The target is DNA topoisomerase IV from Bacteroidota, possibly a single domain of it.

Target sequence: MEKIILFLFALICFKSYSQNCKEVRTGKFIIENKDYGGSIIIRTENSQEEIVEQLNIHSKFDVTWIDDCNYALSNKVKIKGSEYAFLKGKKTDTIFIQIMKTTANSYTFKATSNFSEFETVGIAKKKL

Starting binder, a 63-residue minibinder: MEDLEFLKDKKIRRIFRRIAERLKRGEYEDPVSEIDARIYPVIERLLDILDEVDELEEEEEEE

All structures and outcomes here are computed predictions, and none has been tested experimentally.

Round 1 makes the binder substitutions V32->S, E34->T and R38->Y. V32 rests on target F118 and hydrogen-bonds through its backbone to T120. On helix 3, E34 pairs with target K76 but lies near the like-charged E50, while R38 pairs with D93 but lies near the like-charged K76. The predicted effect is positive, and this design becomes the current lead. T34 hydrogen-bonds to target E50 and packs against F61 and I95, Y38 lies among F61, K76, L87, G89, I95 and F115, and S32 makes only glancing contact. Neutral residues probably suit this greasy patch with its mixed charges, though no single substitution can be credited.

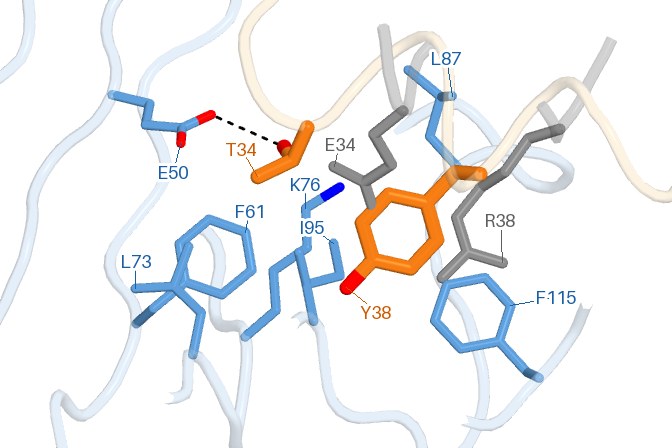
R38->Y and E34->T near target E50, F61, K76 and I95, with old side chains gray, new ones orange and target residues blue. Throughout, dashed lines are the polar contacts of just the one model drawn; only those that persist from model to model count as bonds in the text.

Round 2 tries I12->R, R22->D and L46->K. I12 and L46 pack against target Y84 and F86 respectively, and R22 forms a salt bridge with target D35. The result is a large predicted loss. The model cannot place the binder with confidence, plausibly because two hydrophobic contacts become charged and an acid now faces D35.

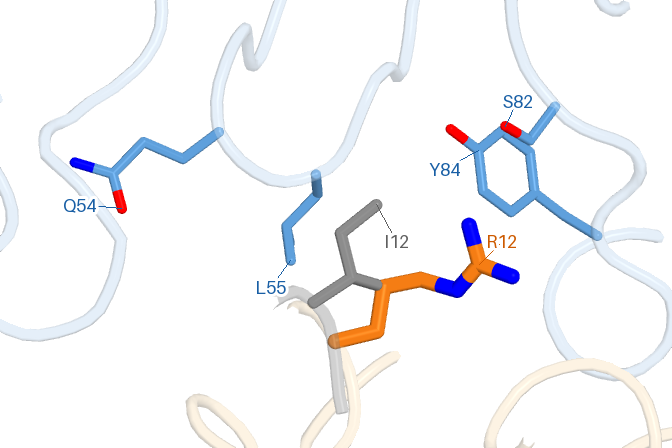
I12->R beside target Q54, L55, S82 and Y84.

Round 3 changes only A37->F, on helix 3, where the alanine touches target I95 and F118. The design comes out behind in the prediction. The ring also reaches target A111, T112, S113 and F115, but binder F6 loses target Y84 and binder F16 loses target L55. The added bulk may lever the binder away from contacts elsewhere.

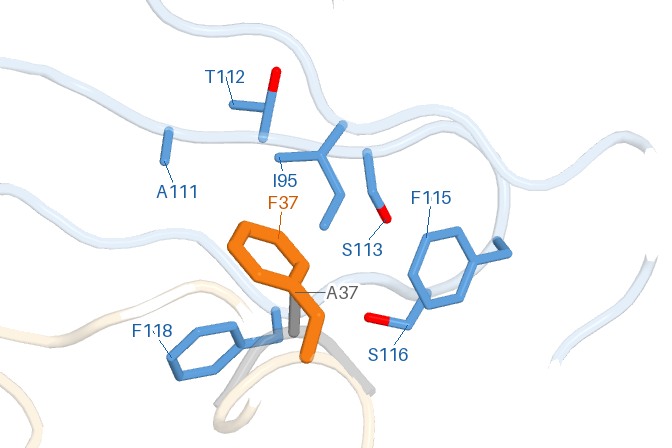
A37->F among target I95, A111, F115 and F118.

Round 4 combines E2->S, D30->G and A37->I. E2 grazes target E83 and A85, the loop residue D30 forms a salt bridge with target K34, and A37 sits against I95 and F118. The modelled interface deteriorates. S2 and G30 hold no lasting contact, and I37 trades the alanine's partners for target A111, T112, S113 and F115. Either the lost salt bridge or crowding at position 37 could be responsible.

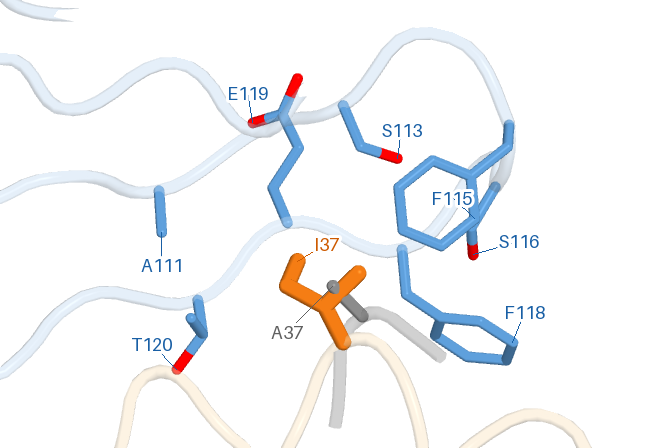
A37->I near target A111, S113, F115 and F118.

Round 5 brings E2->L, R18->Y and S32->T. R18, on helix 2, hydrogen-bonds to the backbone of target D35. E2 only skims target E83 and A85, as S32 does I31, N33, Y36 and F109. The predicted effect is strongly negative. Y18 keeps just a faint contact with D35, L2 finds no partner and T32 remains loosely engaged. Losing the arginine's hydrogen bond is a possible cause, but it is not tested alone.

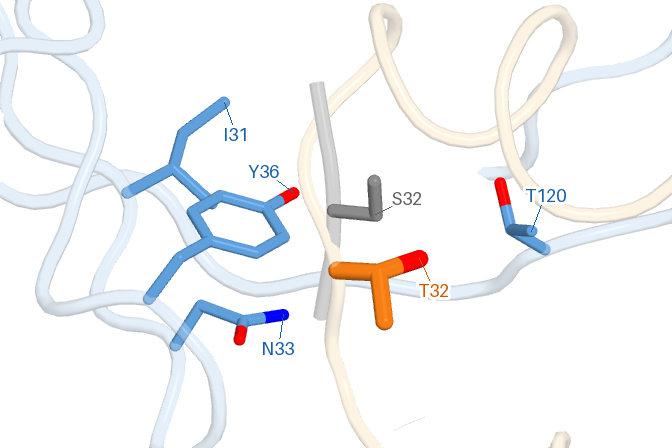
S32->T next to target I31, N33, Y36 and T120.

Round 6 tests E29->V, T34->I and L46->A. E29 brushes target V121, T34 hydrogen-bonds to E50 while packing against F61 and I95, and L46 on helix 4 covers F86. This design falls far behind in the prediction. V29 and A46 are out of steady contact. I34 bonds to target E50 only through its backbone and shifts toward L73 and I97. The missing hydroxyl and the lost F86 contact may both matter.

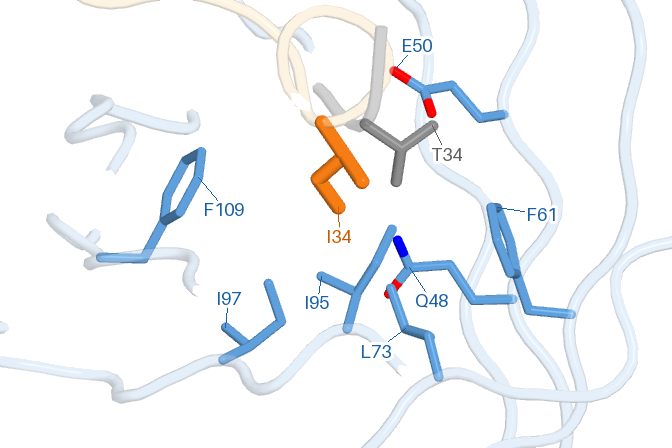
T34->I among target E50, F61, L73, I95 and I97.

Round 7 makes Y28->S, A37->F and Y40->I, all at positions that touch target F118. Y28 also has a backbone hydrogen bond to target T120, A37 meets I95, and Y40 meets S116. A predicted loss follows. S28 leaves the interface, I40 keeps only F118, and F37 again extends toward target A111 and F115. Since A37->F is unfavorable alone, the value of the two tyrosines remains uncertain.

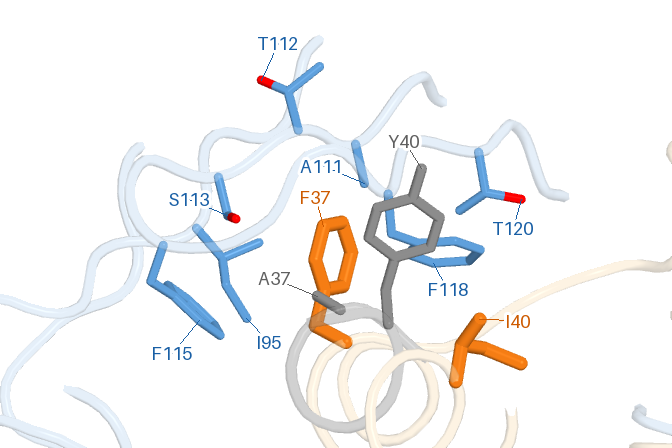
A37->F and Y40->I around target I95, F115, F118 and T120.

Round 8 changes only F6->L, on helix 1, where the ring lies against target Y84 and F86. The modelled interface improves, and the current lead now carries L6. The leucine packs against target S82 and Y84, while binder D3 gains contact with A85 and F86, including a hydrogen bond to the F86 backbone. The smaller side chain seems to let the start of the helix settle onto the target, although binder E5 loses a hydrogen bond to target N56.

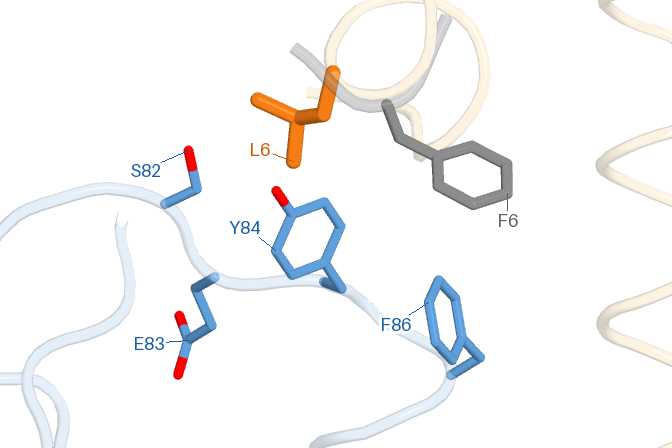
F6->L beside target S82, E83, Y84 and F86.

Round 9 applies I35->R, D36->Q and I39->N, all on helix 3. I35 packs against target V52 and I57, D36 against F118, and I39 against L87. The modelled interface deteriorates sharply. R35 has no stable partner, and Q36 and N39 merely graze target F118 and F115. Putting polar side chains in place of both isoleucines probably removes the helix's hydrophobic grip.

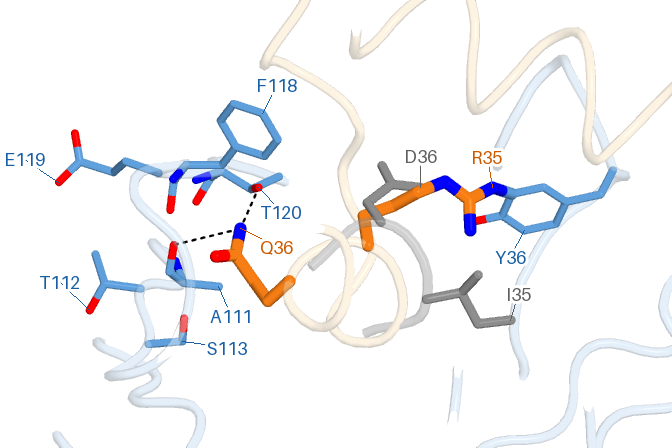
I35->R and D36->Q with target Y36, F118, E119 and T120.

Round 10 returns to A37->F alone, now in the presence of L6. The alanine still touches target I95 and F118. The predicted loss is large. F37 makes the same broad contacts as before, while binder D3 loses its hold on target Y84 and A85. Again, extra contact at position 37 appears to be paid for at a distant part of the interface.

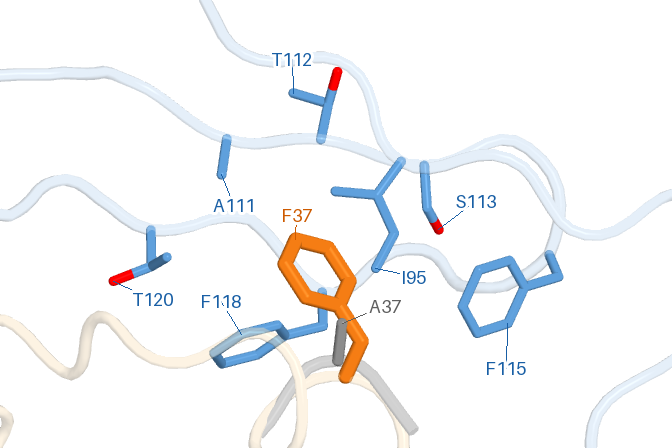
A37->F against target I95, S113, F115 and F118.

Round 11 tries I12->M, P41->Y and I49->M at three lightly engaged positions. I12 skims target Q54, L55 and Y84, P41 skims F115, and I49 skims F86. The predicted effect is negative. M12 now packs against target L55 and M49 against F86, Y41 stays peripheral, and binder I15 loses target Q54. These small shifts offer no clear explanation.

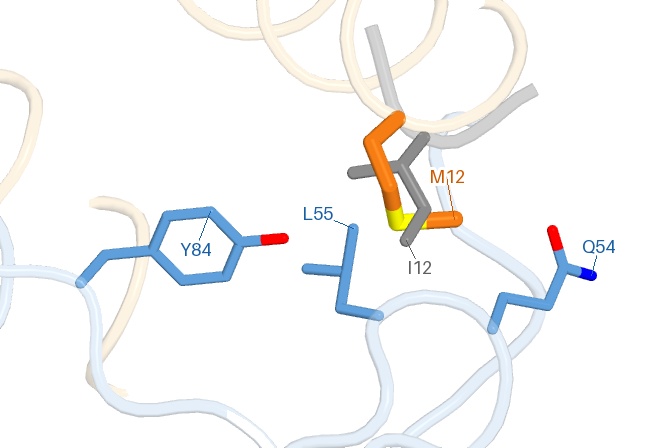
I12->M near target Q54, L55 and Y84.

Round 12 changes only P31->N, in the loop before helix 3, where the proline packs against target F109, T120, V121 and G122. The design comes out well behind in the prediction. N31 hydrogen-bonds to the backbones of target E32 and I123, and through its own backbone to N33. However, the binder shifts on the target, and its D3 loses Y84 and A85. That displacement may outweigh the new bonds.

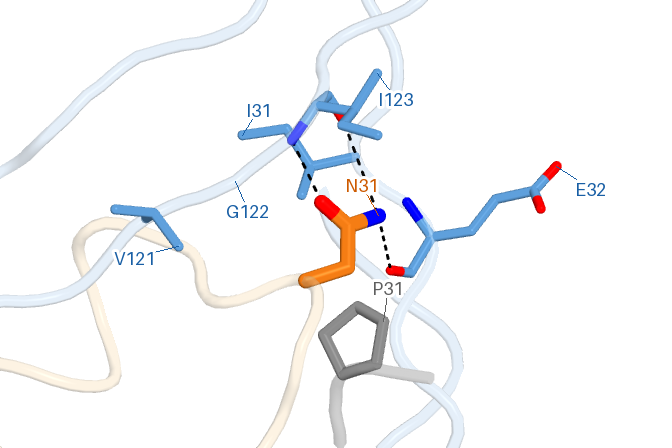
P31->N near target I31, E32, G122 and I123, with the old binder overlaid on the new pose.

Round 13 combines L6->I, I35->V and D36->L. L6 touches target S82 and Y84, I35 touches V52 and I57, and D36 touches F118. A large predicted loss results. I6 meets target Y84 and F86, V35 hardly reaches V52, and L36 moves to E119 and T120. Binder F16 also loses target Y84 and F86. Valine may be too short for position 35, though the other substitutions could contribute.

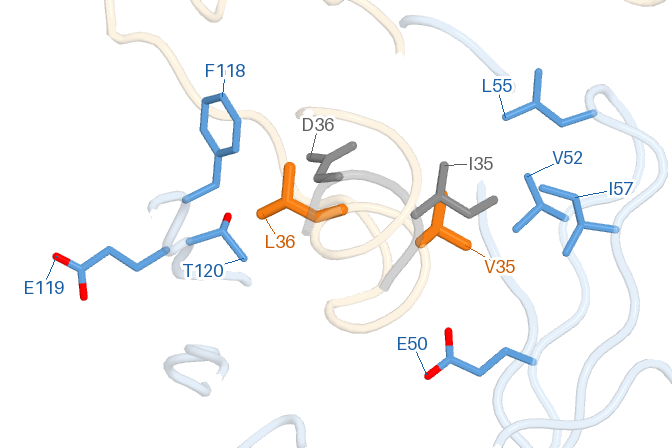
I35->V and D36->L with target V52, I57, F118 and T120.

Round 14 makes L6->Y, Y40->Q and R45->W. L6 lies against target S82 and Y84, Y40 against S116 and F118, and R45 at the fringe of F86. The modelled interface deteriorates. Y6 contacts target E83, Y84 and F86 and hydrogen-bonds to the A85 backbone, Q40 adds a bond to the E117 backbone, and W45 packs against F86. Binder D3 loses target Y84 and A85, consistent with a ring at position 6 keeping it away.

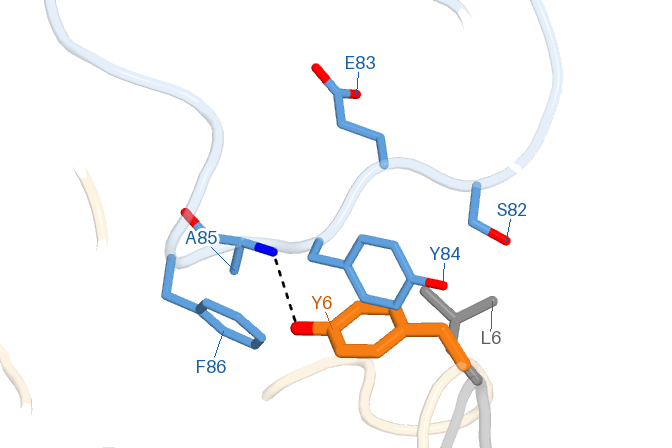
L6->Y beside target E83, Y84, A85 and F86.

Round 15 tests I19->F, E29->D and I39->P. I19 on helix 2 packs against target D35 and Y36, E29 brushes T120 and V121, and I39 rests on L87. The predicted effect is strongly negative. F19 keeps only target Y36, D29 gains a salt bridge with K34, and P39 still meets L87. Proline may distort helix 3, but the contacts do not settle the cause.

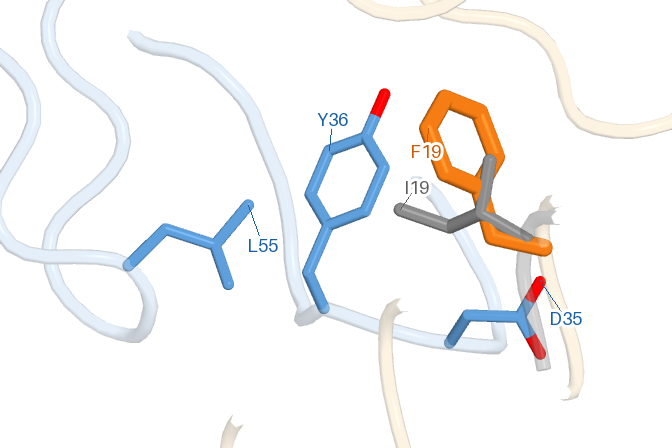
I19->F next to target D35, Y36 and L55.

Round 16 brings I12->Y, P31->N and T34->L. I12 lightly touches target Q54, L55 and Y84, P31 lies against F109 and T120 through G122, and T34 bonds to E50 beside F61 and I95. The design lands far behind in the prediction. Y12 packs against target L55 and Y84, N31 bonds only to N33, and L34 gives up the threonine's partners for I97. As in round 6, a purely hydrophobic residue at position 34 may be a poor match for target E50.

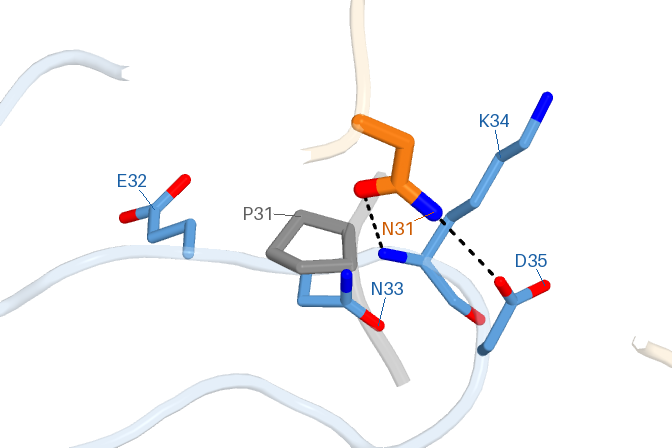
P31->N near target E32, N33, K34 and D35, with the old binder overlaid on the new pose.

Round 17 changes only E29->S, a loop residue in faint contact with target T120 and V121. The prediction is essentially unchanged, and the current lead keeps E29. S29 just grazes V121, suggesting that this side chain contributes little.

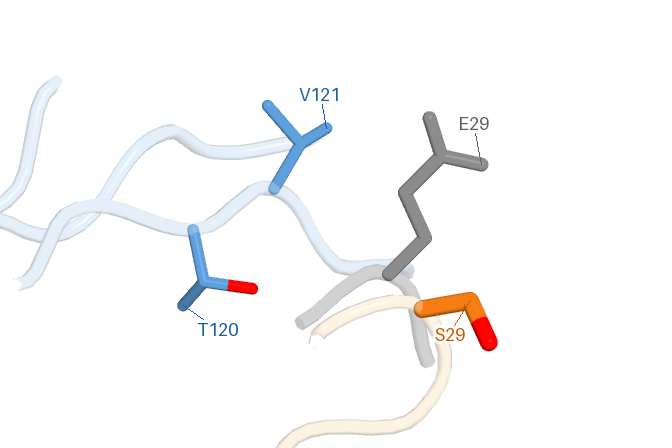
E29->S beside target T120 and V121.

Round 18 combines E2->S, P31->N and E44->D. Neither glutamate has a lasting target contact, while P31 packs against target F109, T120, V121 and G122. The result is a predicted gain, and all three substitutions enter the current lead. N31 packs against target I31 and G122, hydrogen-bonds to the E32 and I123 backbones, and bonds through its own backbone to N33. S2 and D44 remain off the interface. P31->N alone makes the same bonds yet loses heavily, so its partners may help indirectly to preserve the pose. The contacts do not show how.

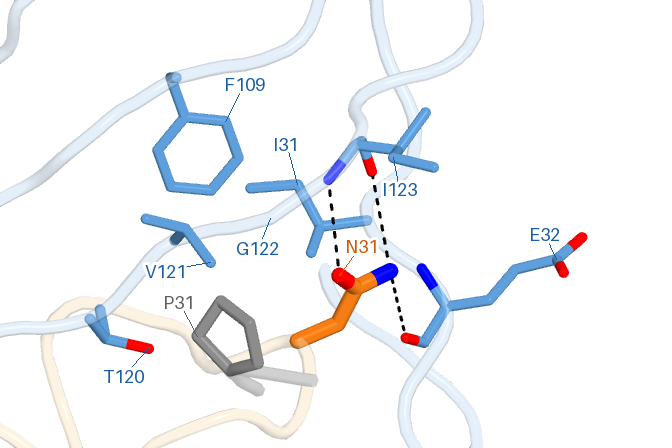
P31->N among target I31, E32, G122 and I123.

Round 19 tries L6->V, L7->N and D36->N. Both leucines pack against target Y84, L6 also touches S82, and D36 rests on F118. The design comes out behind in the prediction. V6 loses steady contact, N7 hydrogen-bonds to target S82, and N36 adds a bond to T120. Binder D3 loses target Y84 and A85. The new hydrogen bonds probably cannot replace the leucine packing that seats helix 1.

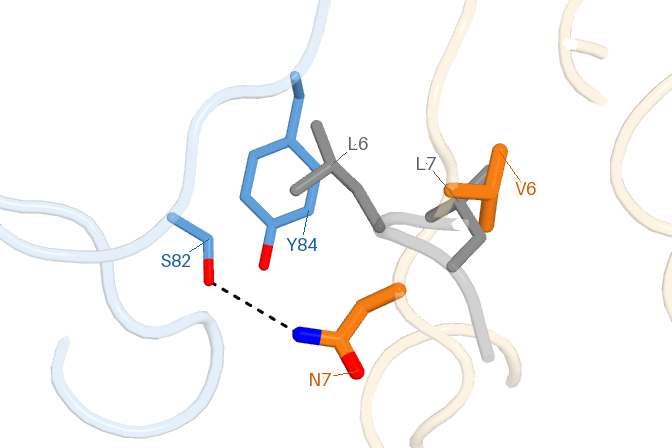
L6->V and L7->N near target S82 and Y84, with the old binder overlaid on the new pose.

The best design overall is that of round 18, carrying E2->S, F6->L, P31->N, V32->S, E34->T, R38->Y and E44->D. It comes out far ahead of the starting binder in the prediction, with a confidently modelled interface.

Final binder: MSDLELLKDKKIRRIFRRIAERLKRGEYEDNSSTIDAYIYPVIDRLLDILDEVDELEEEEEEE

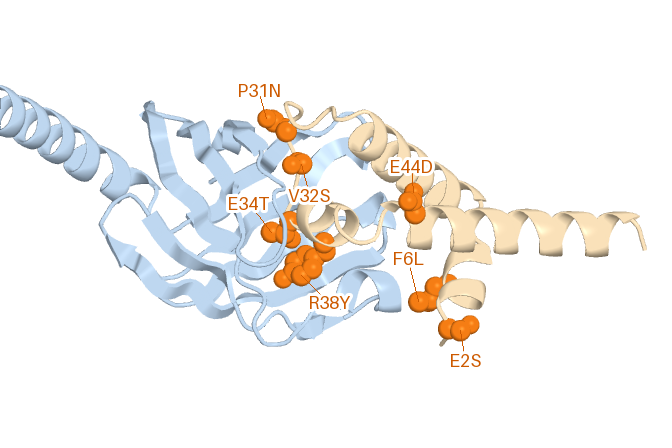
The final complex, with the target pale blue, the binder pale orange and side chains that differ from the start as orange spheres.

The predictions favor a mostly hydrophobic interface with well-placed polar contacts, although many positions are tested only in combination. On helix 3, they favor threonine at 34 to bond with target E50, tyrosine at 38 among target F61, L87, I95 and F115, and isoleucines at 35 and 39 against target V52, I57 and L87. Position 37 does best as alanine, which joins binder Y28 and Y40 around target F118.

The target patch of L55, Y84 and F86 takes nonpolar side chains from binder L6, L7, I12, F16 and L46. Leucine is preferred to phenylalanine at 6, apparently leaving room for binder D3 to reach the target backbone. Binder R18 and R22 complement target D35, with I15 and I19 against target Y36. Asparagine at 31 can bond to the target backbone, but is favored only alongside S2 and D44.

The predictions argue against bulk at 37, loss of the hydroxyl at 34, charged or polar replacements for the packing residues, and removal of the arginines facing target D35. They also discourage adding local contacts at the expense of those that seat the rest of the binder.